# A nanobody against ribosomal protein bL21

The surface this binder covers is made mostly of β-strands, with a few neighbouring loop residues, and it mixes hydrophobic side chains with charged ones. It belongs to large ribosomal subunit protein bL21 from the Patescibacteria group.

Target sequence: MTKFAVIGTGGKQYLVKEGDVVVVDNLGLEKGAKVSFDTLAVFEDQGKNLEIGRPLLQDKTKGELIENLKGDKIRVGRFKSKVRYRKVRGYRHQLSKVRIIEI

Starting nanobody: QVQLVESGGGLVQAGGSLRLSCAASGSLDNILIKGWYRQAPGKERELVAAIRSDGVTKYADSVKGRFTISRDNAKNTVYLQMNSLKPEDTAVYYCNFLKVPYVRYNREVEEYWGKGTPVTVSS

The predicted pose of the binder on its target:
Amino acid sequence: MTKFAVIGTGGKQYLVKEGDVVVVDNLGLEKGAKVSFDTLAVFEDQGKNLEIGRPLLQDKTKGELIENLKGDKIRVGRFKSKVRYRKVRGYRHQLSKVRIIEI
Amino acid sequence: QVQLVESGGGLVQAGGSLRLSCAASGSLDNILIKGWYRQAPGKERELVAAIRSDGVTKYADSVKGRFTISRDNAKNTVYLQMNSLKPEDTAVYYCNFLKVPYVRYNREVEEYWGKGTPVTVSS
Repeated sequence: MTKFAVIGTGGKQYLVKEGDVVVVDNLGLEKGAKVSFDTLAVFEDQGKNLEIGRPLLQDKTKGELIENLKGDKIRVGRFKSKVRYRKVRGYRHQLSKVRIIEI
Repeated sequence: QVQLVESGGGLVQAGGSLRLSCAASGSLDNILIKGWYRQAPGKERELVAAIRSDGVTKYADSVKGRFTISRDNAKNTVYLQMNSLKPEDTAVYYCNFLKVPYVRYNREVEEYWGKGTPVTVSS
């Protein structure tokens, strides 16, 4: 039986299971920090258990921050990225890599 | 782009019945959970019923035995049959779909909400 959760963070939702490593919007935390995620649903892949938040399940999904990182640079329109000196717009999305440790 | 559209709400006397329907305005696939929530004036939105893609259901205790959720997966439609209605069932009812990404590397779940359909149960 594998437990799954639908978690919310950064205005987005993710399907996760225990042991998953997920990349989400930056959490503003340091490596090793414990994180509790808003949880919309919890269920098992082979059972009839279904928990649904009202609106959210409290303290249901916990993770540990692995690292903070930046995403790929955003490219504008019709431009090609091969121009050596050409300035990328400088918008790299700040992200956090988190291991799901408990559901 | 894609919107959920509820129908079937209205005014009904206590003890009566209504059937709510909710359908997507466009093409959606891989819907994990379809559900109904409600919000009465001055209260938080609360779960009424949910159905997982494999047919597993969950009901709020306050509606168990009176309400029945069902779905038509081919039409991406969810229904709520509401029997033995009480004044405390008065609320705006919202449908909710949770879509699992088709590509398994993208763990993002998409959440869709309807605009709501008001239900009023008079004494």

Residues are numbered sequentially along each chain, not by an antibody scheme. Every structure and every shift in binding described here is a computer prediction, not a measurement. Each variant is built on the best design so far, called the reference, and compared with it. The first reference is the starting nanobody, which the model cannot place on the target with confidence.

## The binder's three loops

Is V109P, in CDR3, predicted to bind better or worse than the reference?

Worse. Neither version has a reliable position on the target, so contacts cannot explain the drop. Proline removes a backbone NH and restricts the chain, which may be unwelcome here.

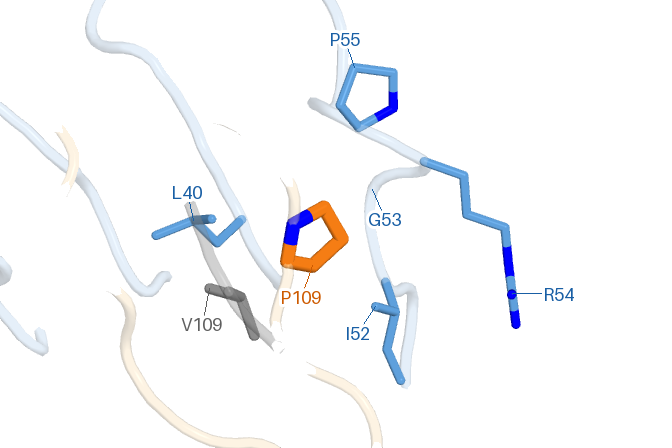
V109P near target L40, I52 and R54, with the old binder laid onto the new pose, the old side chain gray, the new one orange and target residues blue. Each close-up shows one of several predicted models, with close polar atoms joined by dashes; the discussion ignores those that don't recur across predictions.

What is the predicted verdict on V56E, in CDR2?

Detrimental. A small hydrophobic side chain becomes an acid, but the complex stays too uncertain to show what either one touches.

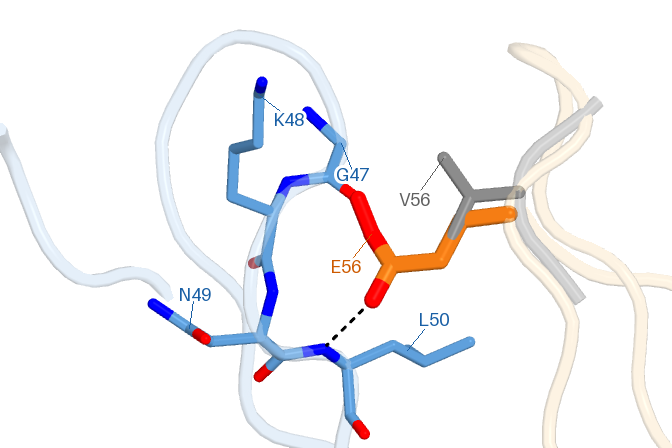
V56E with target G47, K48, N49 and L50.

Does K58R/R107G move predicted binding up or down, or leave it flat?

Down. CDR2 keeps its positive charge while CDR3 loses a long basic side chain. With the binder still unsettled, the loss cannot be assigned to either change.

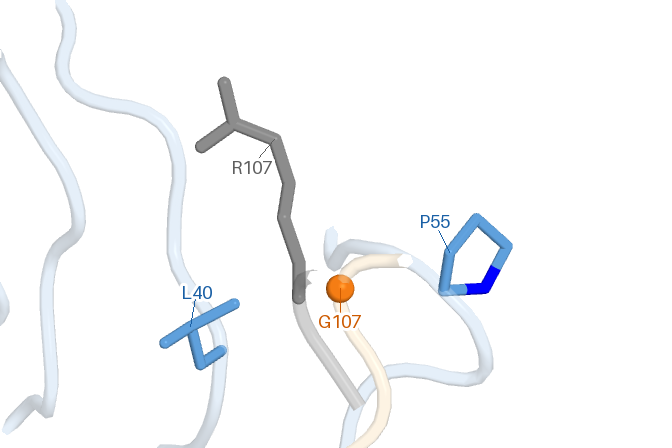
R107G near target L40 and P55, with the old binder laid onto the new pose.

Should K34M, in CDR1, bind better or worse?

Better, by prediction, and it becomes the reference. The binder now takes up a definable position, although M34 makes no consistent contact with the target. The benefit is presumably indirect: an uncharged side chain may pack more comfortably within the nanobody and steady its loops.

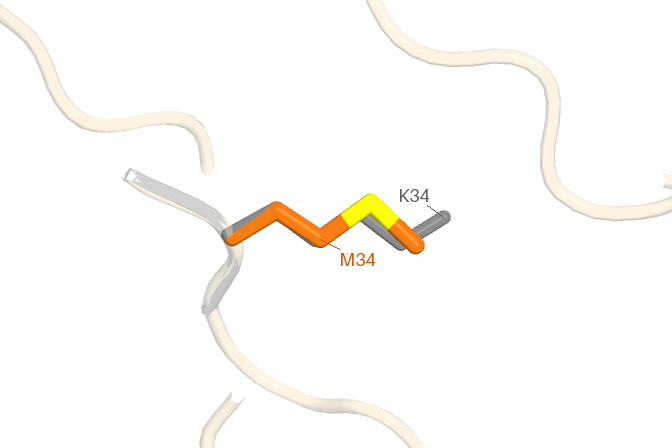
K34M, with no target residue close enough to be drawn.

## Around target F43 and L50, and across to Y14

What is the model's verdict on R52Y/V56K, both in CDR2?

Strongly detrimental. In the reference, R52 hydrogen-bonds to the backbone of target E44 and G47, and V56 rests against target K48. The variant has no dependable placement. Tyrosine may fit poorly where a flexible arginine reached, and the new lysine may repel K48, but the two effects are not separated.

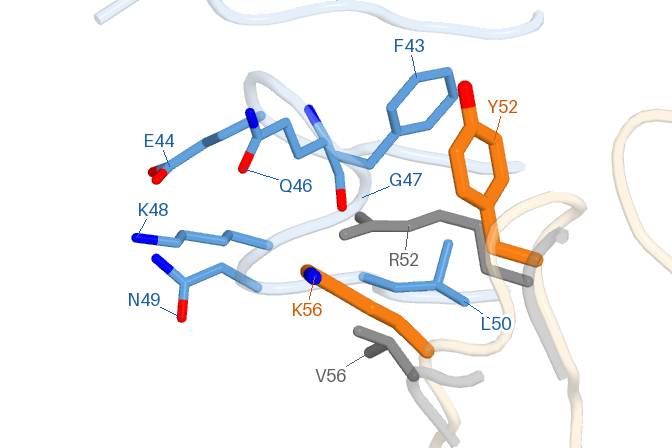
R52Y/V56K with target F43, E44, G47, K48 and L50.

Up, down or flat for R52K/E108F, which alters CDR2 and CDR3?

Up by a wide predicted margin, and both changes are carried forward. K52 gives up the arginine's backbone hydrogen bonds and lies against target F43 and L50, where its methylene chain can serve as a hydrophobic surface. F108 keeps the glutamate's contact with target K12 and adds target Y14, a natural partner for an aromatic ring.

Next door, binder R107 gains a hydrogen bond to the backbone of target L15, packs against V22 and moves clear of the like-charged K17. Both loops seem better seated, though neither change can take the credit alone.

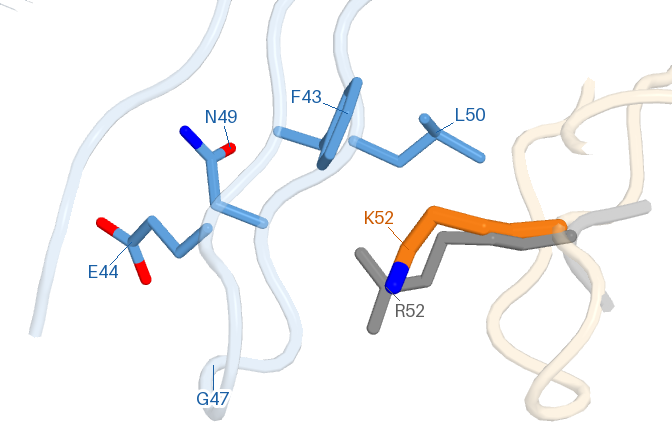
R52K with target F43, E44, G47 and L50.

## The target's Q13–L15 strand

Does the model expect K58W/R107I/V109M to bind better or worse?

Much worse, with no convincing placement left. In the reference, K58 lies on target L50 and I52. R107 forms a salt bridge with target D20 and pairs backbone to backbone with L15. V109 pairs likewise with target Q13 while nestling against V6, Y14 and L15. This CDR3 stretch thus behaves like an added β-strand, and the variant disturbs it along with CDR2.

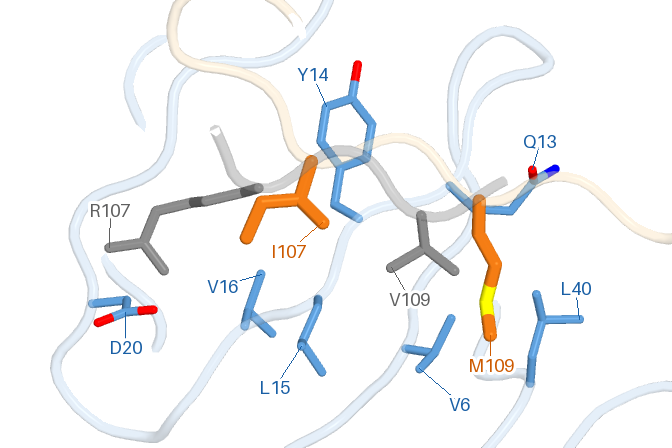
R107I and V109M with target V6, Q13, Y14, L15 and D20.

And the predicted verdict on V109Y?

Strongly detrimental. The model can no longer settle the binder on the target. Valine is compact and favors strand geometry, and a tyrosine ring probably cannot fit among target V6, Y14 and L15 while the backbone stays paired with Q13.

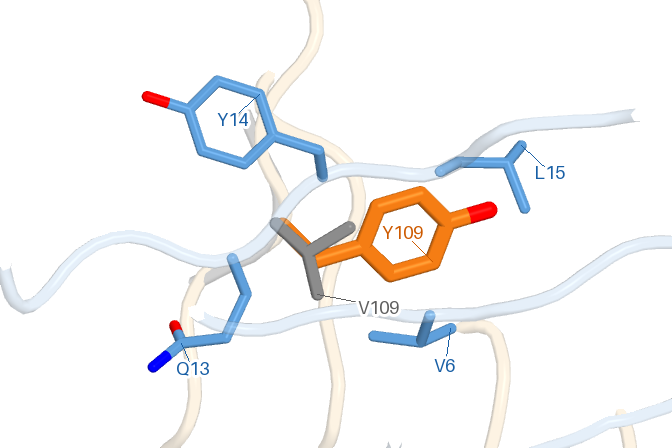
V109Y with target V6, Q13, Y14 and L15.

Which way does R107I alone move predicted binding?

Down. Isoleucine keeps the backbone pairing with target L15 and the packing on Y14. It loses the salt bridge to D20, the contact with V22 and the extra hydrogen bond to L15, so arginine's reach and charge appear useful. This drop is milder than that of K58W/R107I/V109M, suggesting that the other changes there added to the damage.

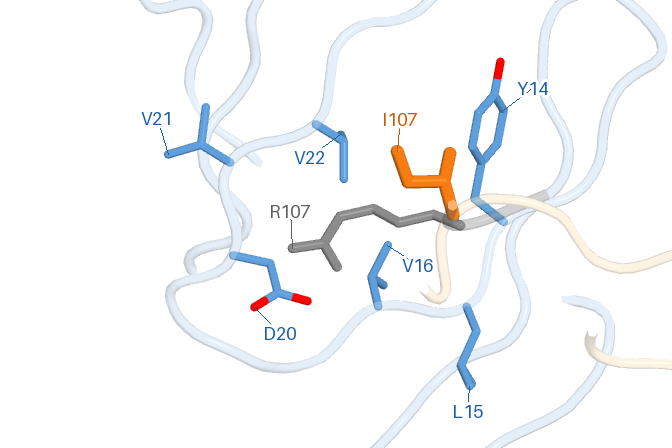
R107I with target Y14, L15, D20 and V22.

## The two contact patches and the base of CDR3

Is K58H expected to bind better or worse than the reference?

Worse. Histidine still packs against target L50 and I52 and even adds a hydrogen bond to the L50 backbone, but binder K52 loses its own contact with L50. The rigid ring may shift CDR2 enough to cost more than the new bond returns.

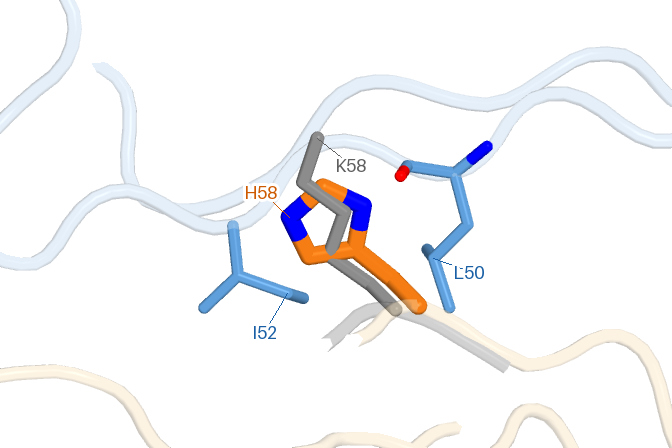
K58H with target L50 and I52.

What verdict does the prediction give K52L/F108D?

Strongly detrimental, and the binder's position becomes uncertain. Leucine is shorter and more branched than the lysine lying on target F43 and L50. Aspartate might seem a match for target K12, but it cannot replace a ring packed against K12 and Y14. Either change could be responsible.

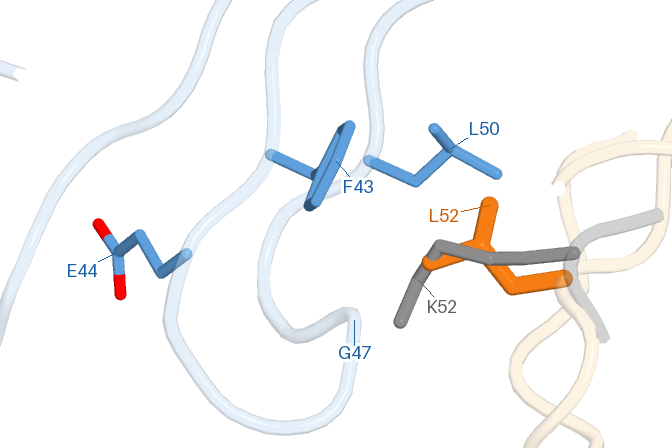
K52L with target F43, E44, G47 and L50.

Is predicted binding up, down or flat with L98G?

Far down. L98, near the start of CDR3, touches target L40 in the reference, and the glycine variant has no trustworthy placement. The lost contact may matter, but glycine also frees the backbone and could loosen the whole loop.

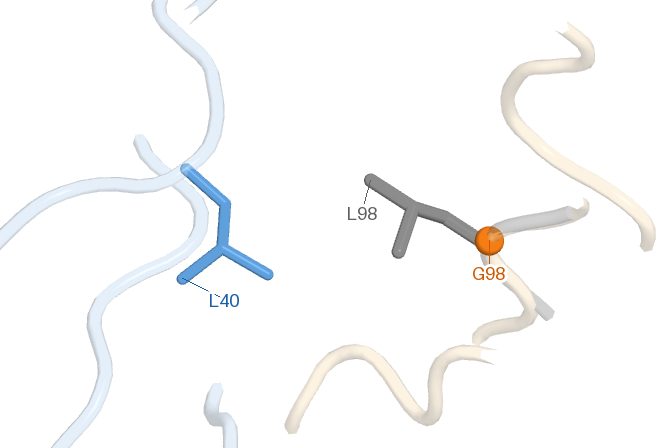
L98G near target L40, with the variant laid onto the earlier design's pose.

Does V109E bind better or worse in the model?

Much worse, and the binder shifts. Glutamate touches only target Q13, losing valine's backbone bond to it and the packing on V6, Y14 and L15. Binder R107 also loses its hydrogen bonds to target L15, and a new contact between binder N106 and target Y14 does not compensate. A charge in this hydrophobic spot appears to peel the paired strands apart.

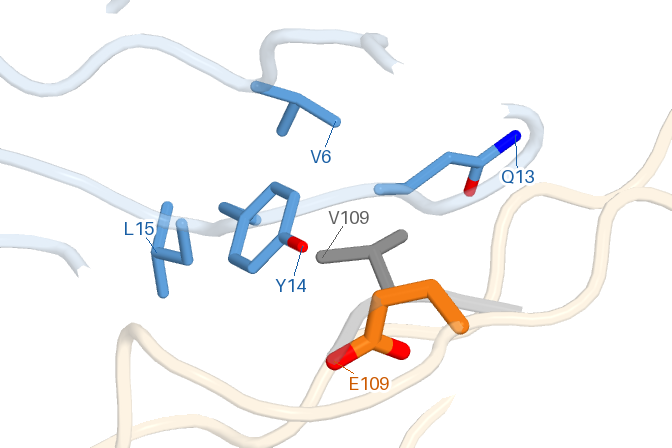
V109E with target V6, Q13, Y14 and L15.

What is the computed verdict on L98S/V100L/F108L?

Strongly detrimental, leaving no clear bound arrangement. All three CDR3 residues touch the target in the reference: L98 at L40, V100 at L15, and F108 at K12 and Y14. One becomes small and polar, one grows and one loses its ring, and their shares of the loss are unknown.

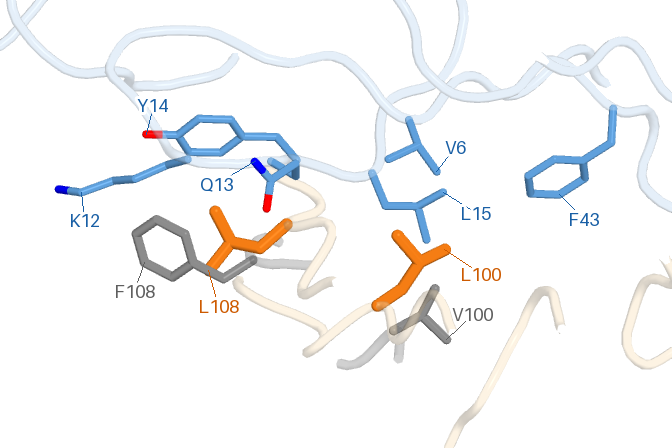
V100L and F108L near target K12, Y14, L15 and F43, with the variant laid onto the earlier design's pose.

## The body of CDR3 and the edge near target R54

Does P101I send predicted binding up, down or nowhere?

Up, and it joins the reference. Neither proline nor isoleucine holds a contact with the target, but other residues rearrange. Binder L32 now meets target L15, and binder N106 packs on target Y14 and hydrogen-bonds to the V23 backbone. Meanwhile K52 loses its packing on target L50, and R107 its packing on D20 and V22. Removing proline's constraint may let CDR3 lie more favorably overall.

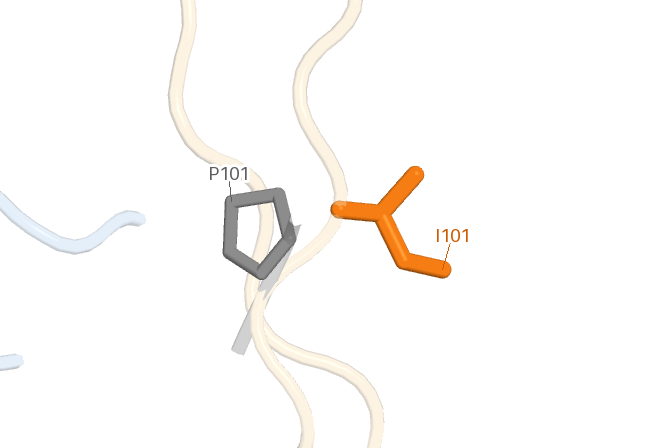
P101I, with no target residue close enough to be drawn.

Is Y102F/E111D predicted to bind better or worse?

Neither; it is about the same, and the reference stays. Position 102 has no regular target contact with or without its hydroxyl, and the shorter acid at 111 preserves the salt bridge to target R54.

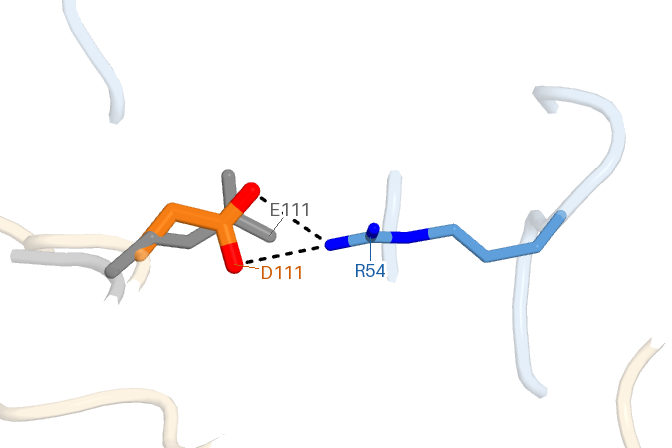
E111D with target R54.

How does the model judge K58D/V100A/Y105G?

Detrimental. D58 stays on target L50 and gains a salt bridge with R54 and a hydrogen bond to the I52 backbone. Binder I33 and Y59 also pick up contacts. In CDR3, however, A100 no longer reaches target L15, G105 loses a glancing touch on V21, and N106 lets go of Y14 and V23. The CDR3 losses may outweigh the gains, though no change is tested separately.

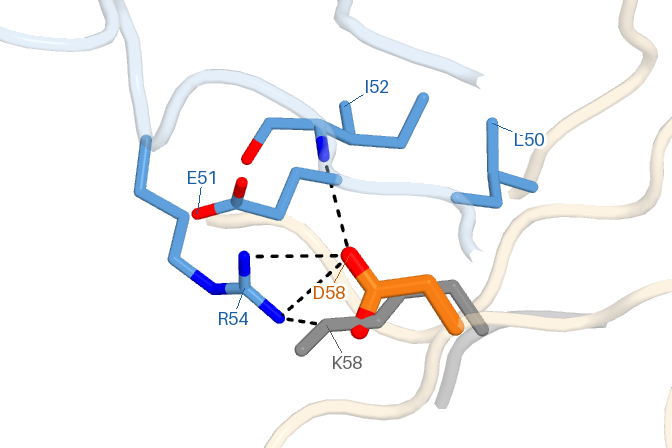
K58D with target L50, E51, I52 and R54.

Up, down or flat for E111D by itself?

Flat in the prediction, so it is not adopted. This time the aspartate loses the salt bridge to target R54 and only grazes Q13. Since the outcome is similar with or without that bridge, it probably contributes little.

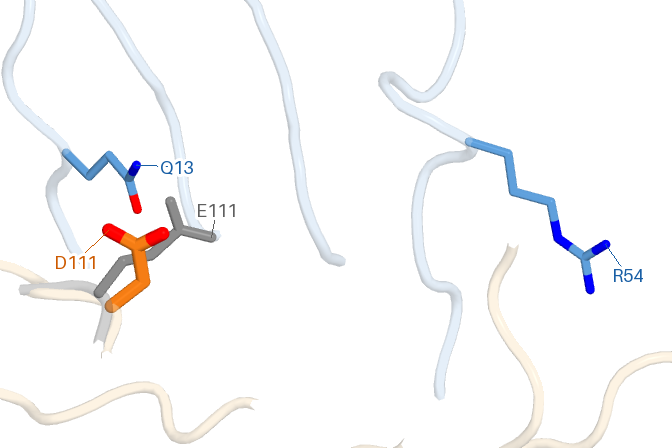
E111D with target Q13 and R54.

Should L28I/L98A/E111D bind better or worse than the reference?

Better, by prediction, and all three changes are kept. D111 trades the salt bridge with target R54 for a hydrogen bond to Q13. Binder K52 regains target L50, and F108 gains packing on target K12. Positions 28 and 98 have no stable target contact before or after, so any effect of theirs is likely indirect.

E111D alone is neutral, which points to the other changes or to the combination. Alanine's acceptance at 98 also hints that L98G suffers from flexibility, although that variant is built on a different reference.

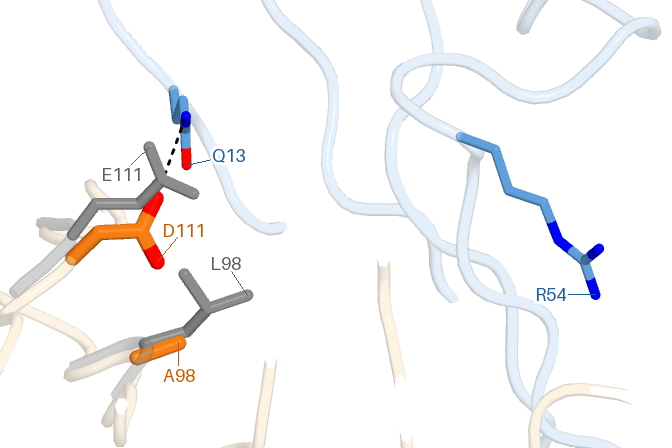
L98A and E111D with target Q13 and R54.

## The assembled interface

The best design overall carries L28I/K34M/R52K/L98A/P101I/E108F/E111D. It is predicted to bind far better than the starting nanobody, and its modelled interface is confident.

Final sequence: QVQLVESGGGLVQAGGSLRLSCAASGSIDNILIMGWYRQAPGKERELVAAIKSDGVTKYADSVKGRFTISRDNAKNTVYLQMNSLKPEDTAVYYCNFAKVIYVRYNRFVEDYWGKGTPVTVSS

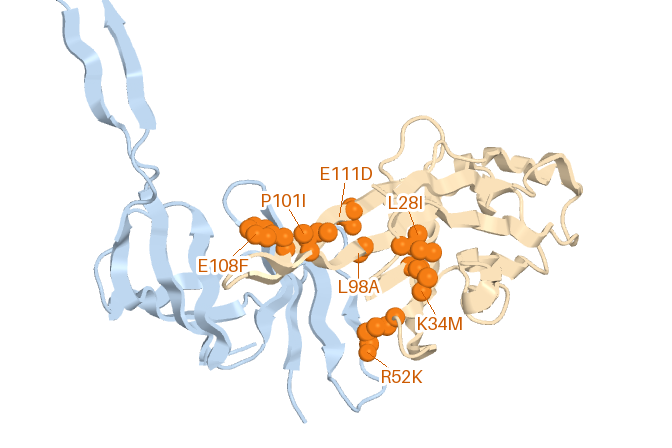
The whole final complex, with the target pale blue, the binder pale orange and side chains that differ from the start as orange spheres.

What does this target want from a binder?

The predictions favor a CDR3 that pairs with the target's Q13–L15 strand through the backbones of binder residues 107 and 109. Position 109 suits a compact hydrophobic valine against target V6, Y14 and L15, while proline, tyrosine and glutamate all fare worse. Arginine at 107 reaches target D20, despite the like-charged K17 nearby. Phenylalanine at 108, introduced alongside K52, covers target K12 and Y14. Binder N106 adds a hydrogen bond to the V23 backbone, and L32 and V100 close around target L15.

On the second patch, the predictions favor long, flexible lysines. Binder K52 lies on target F43 and L50, and K58 lies on L50 while forming a salt bridge with E51. Binder V56 meets target K48, and binder L47 and A50 cover target I52. Every variant that puts a ring at 52 or 58, or a charge at 56, does worse, though most carry other changes too.

Away from direct contact, the model prefers methionine to lysine at 34 and isoleucine to proline at 101, and it disfavors glycine at 98. Above all, it argues against giving up CDR3's strand pairing or packing for polar contacts at the edge, such as a salt bridge to target R54.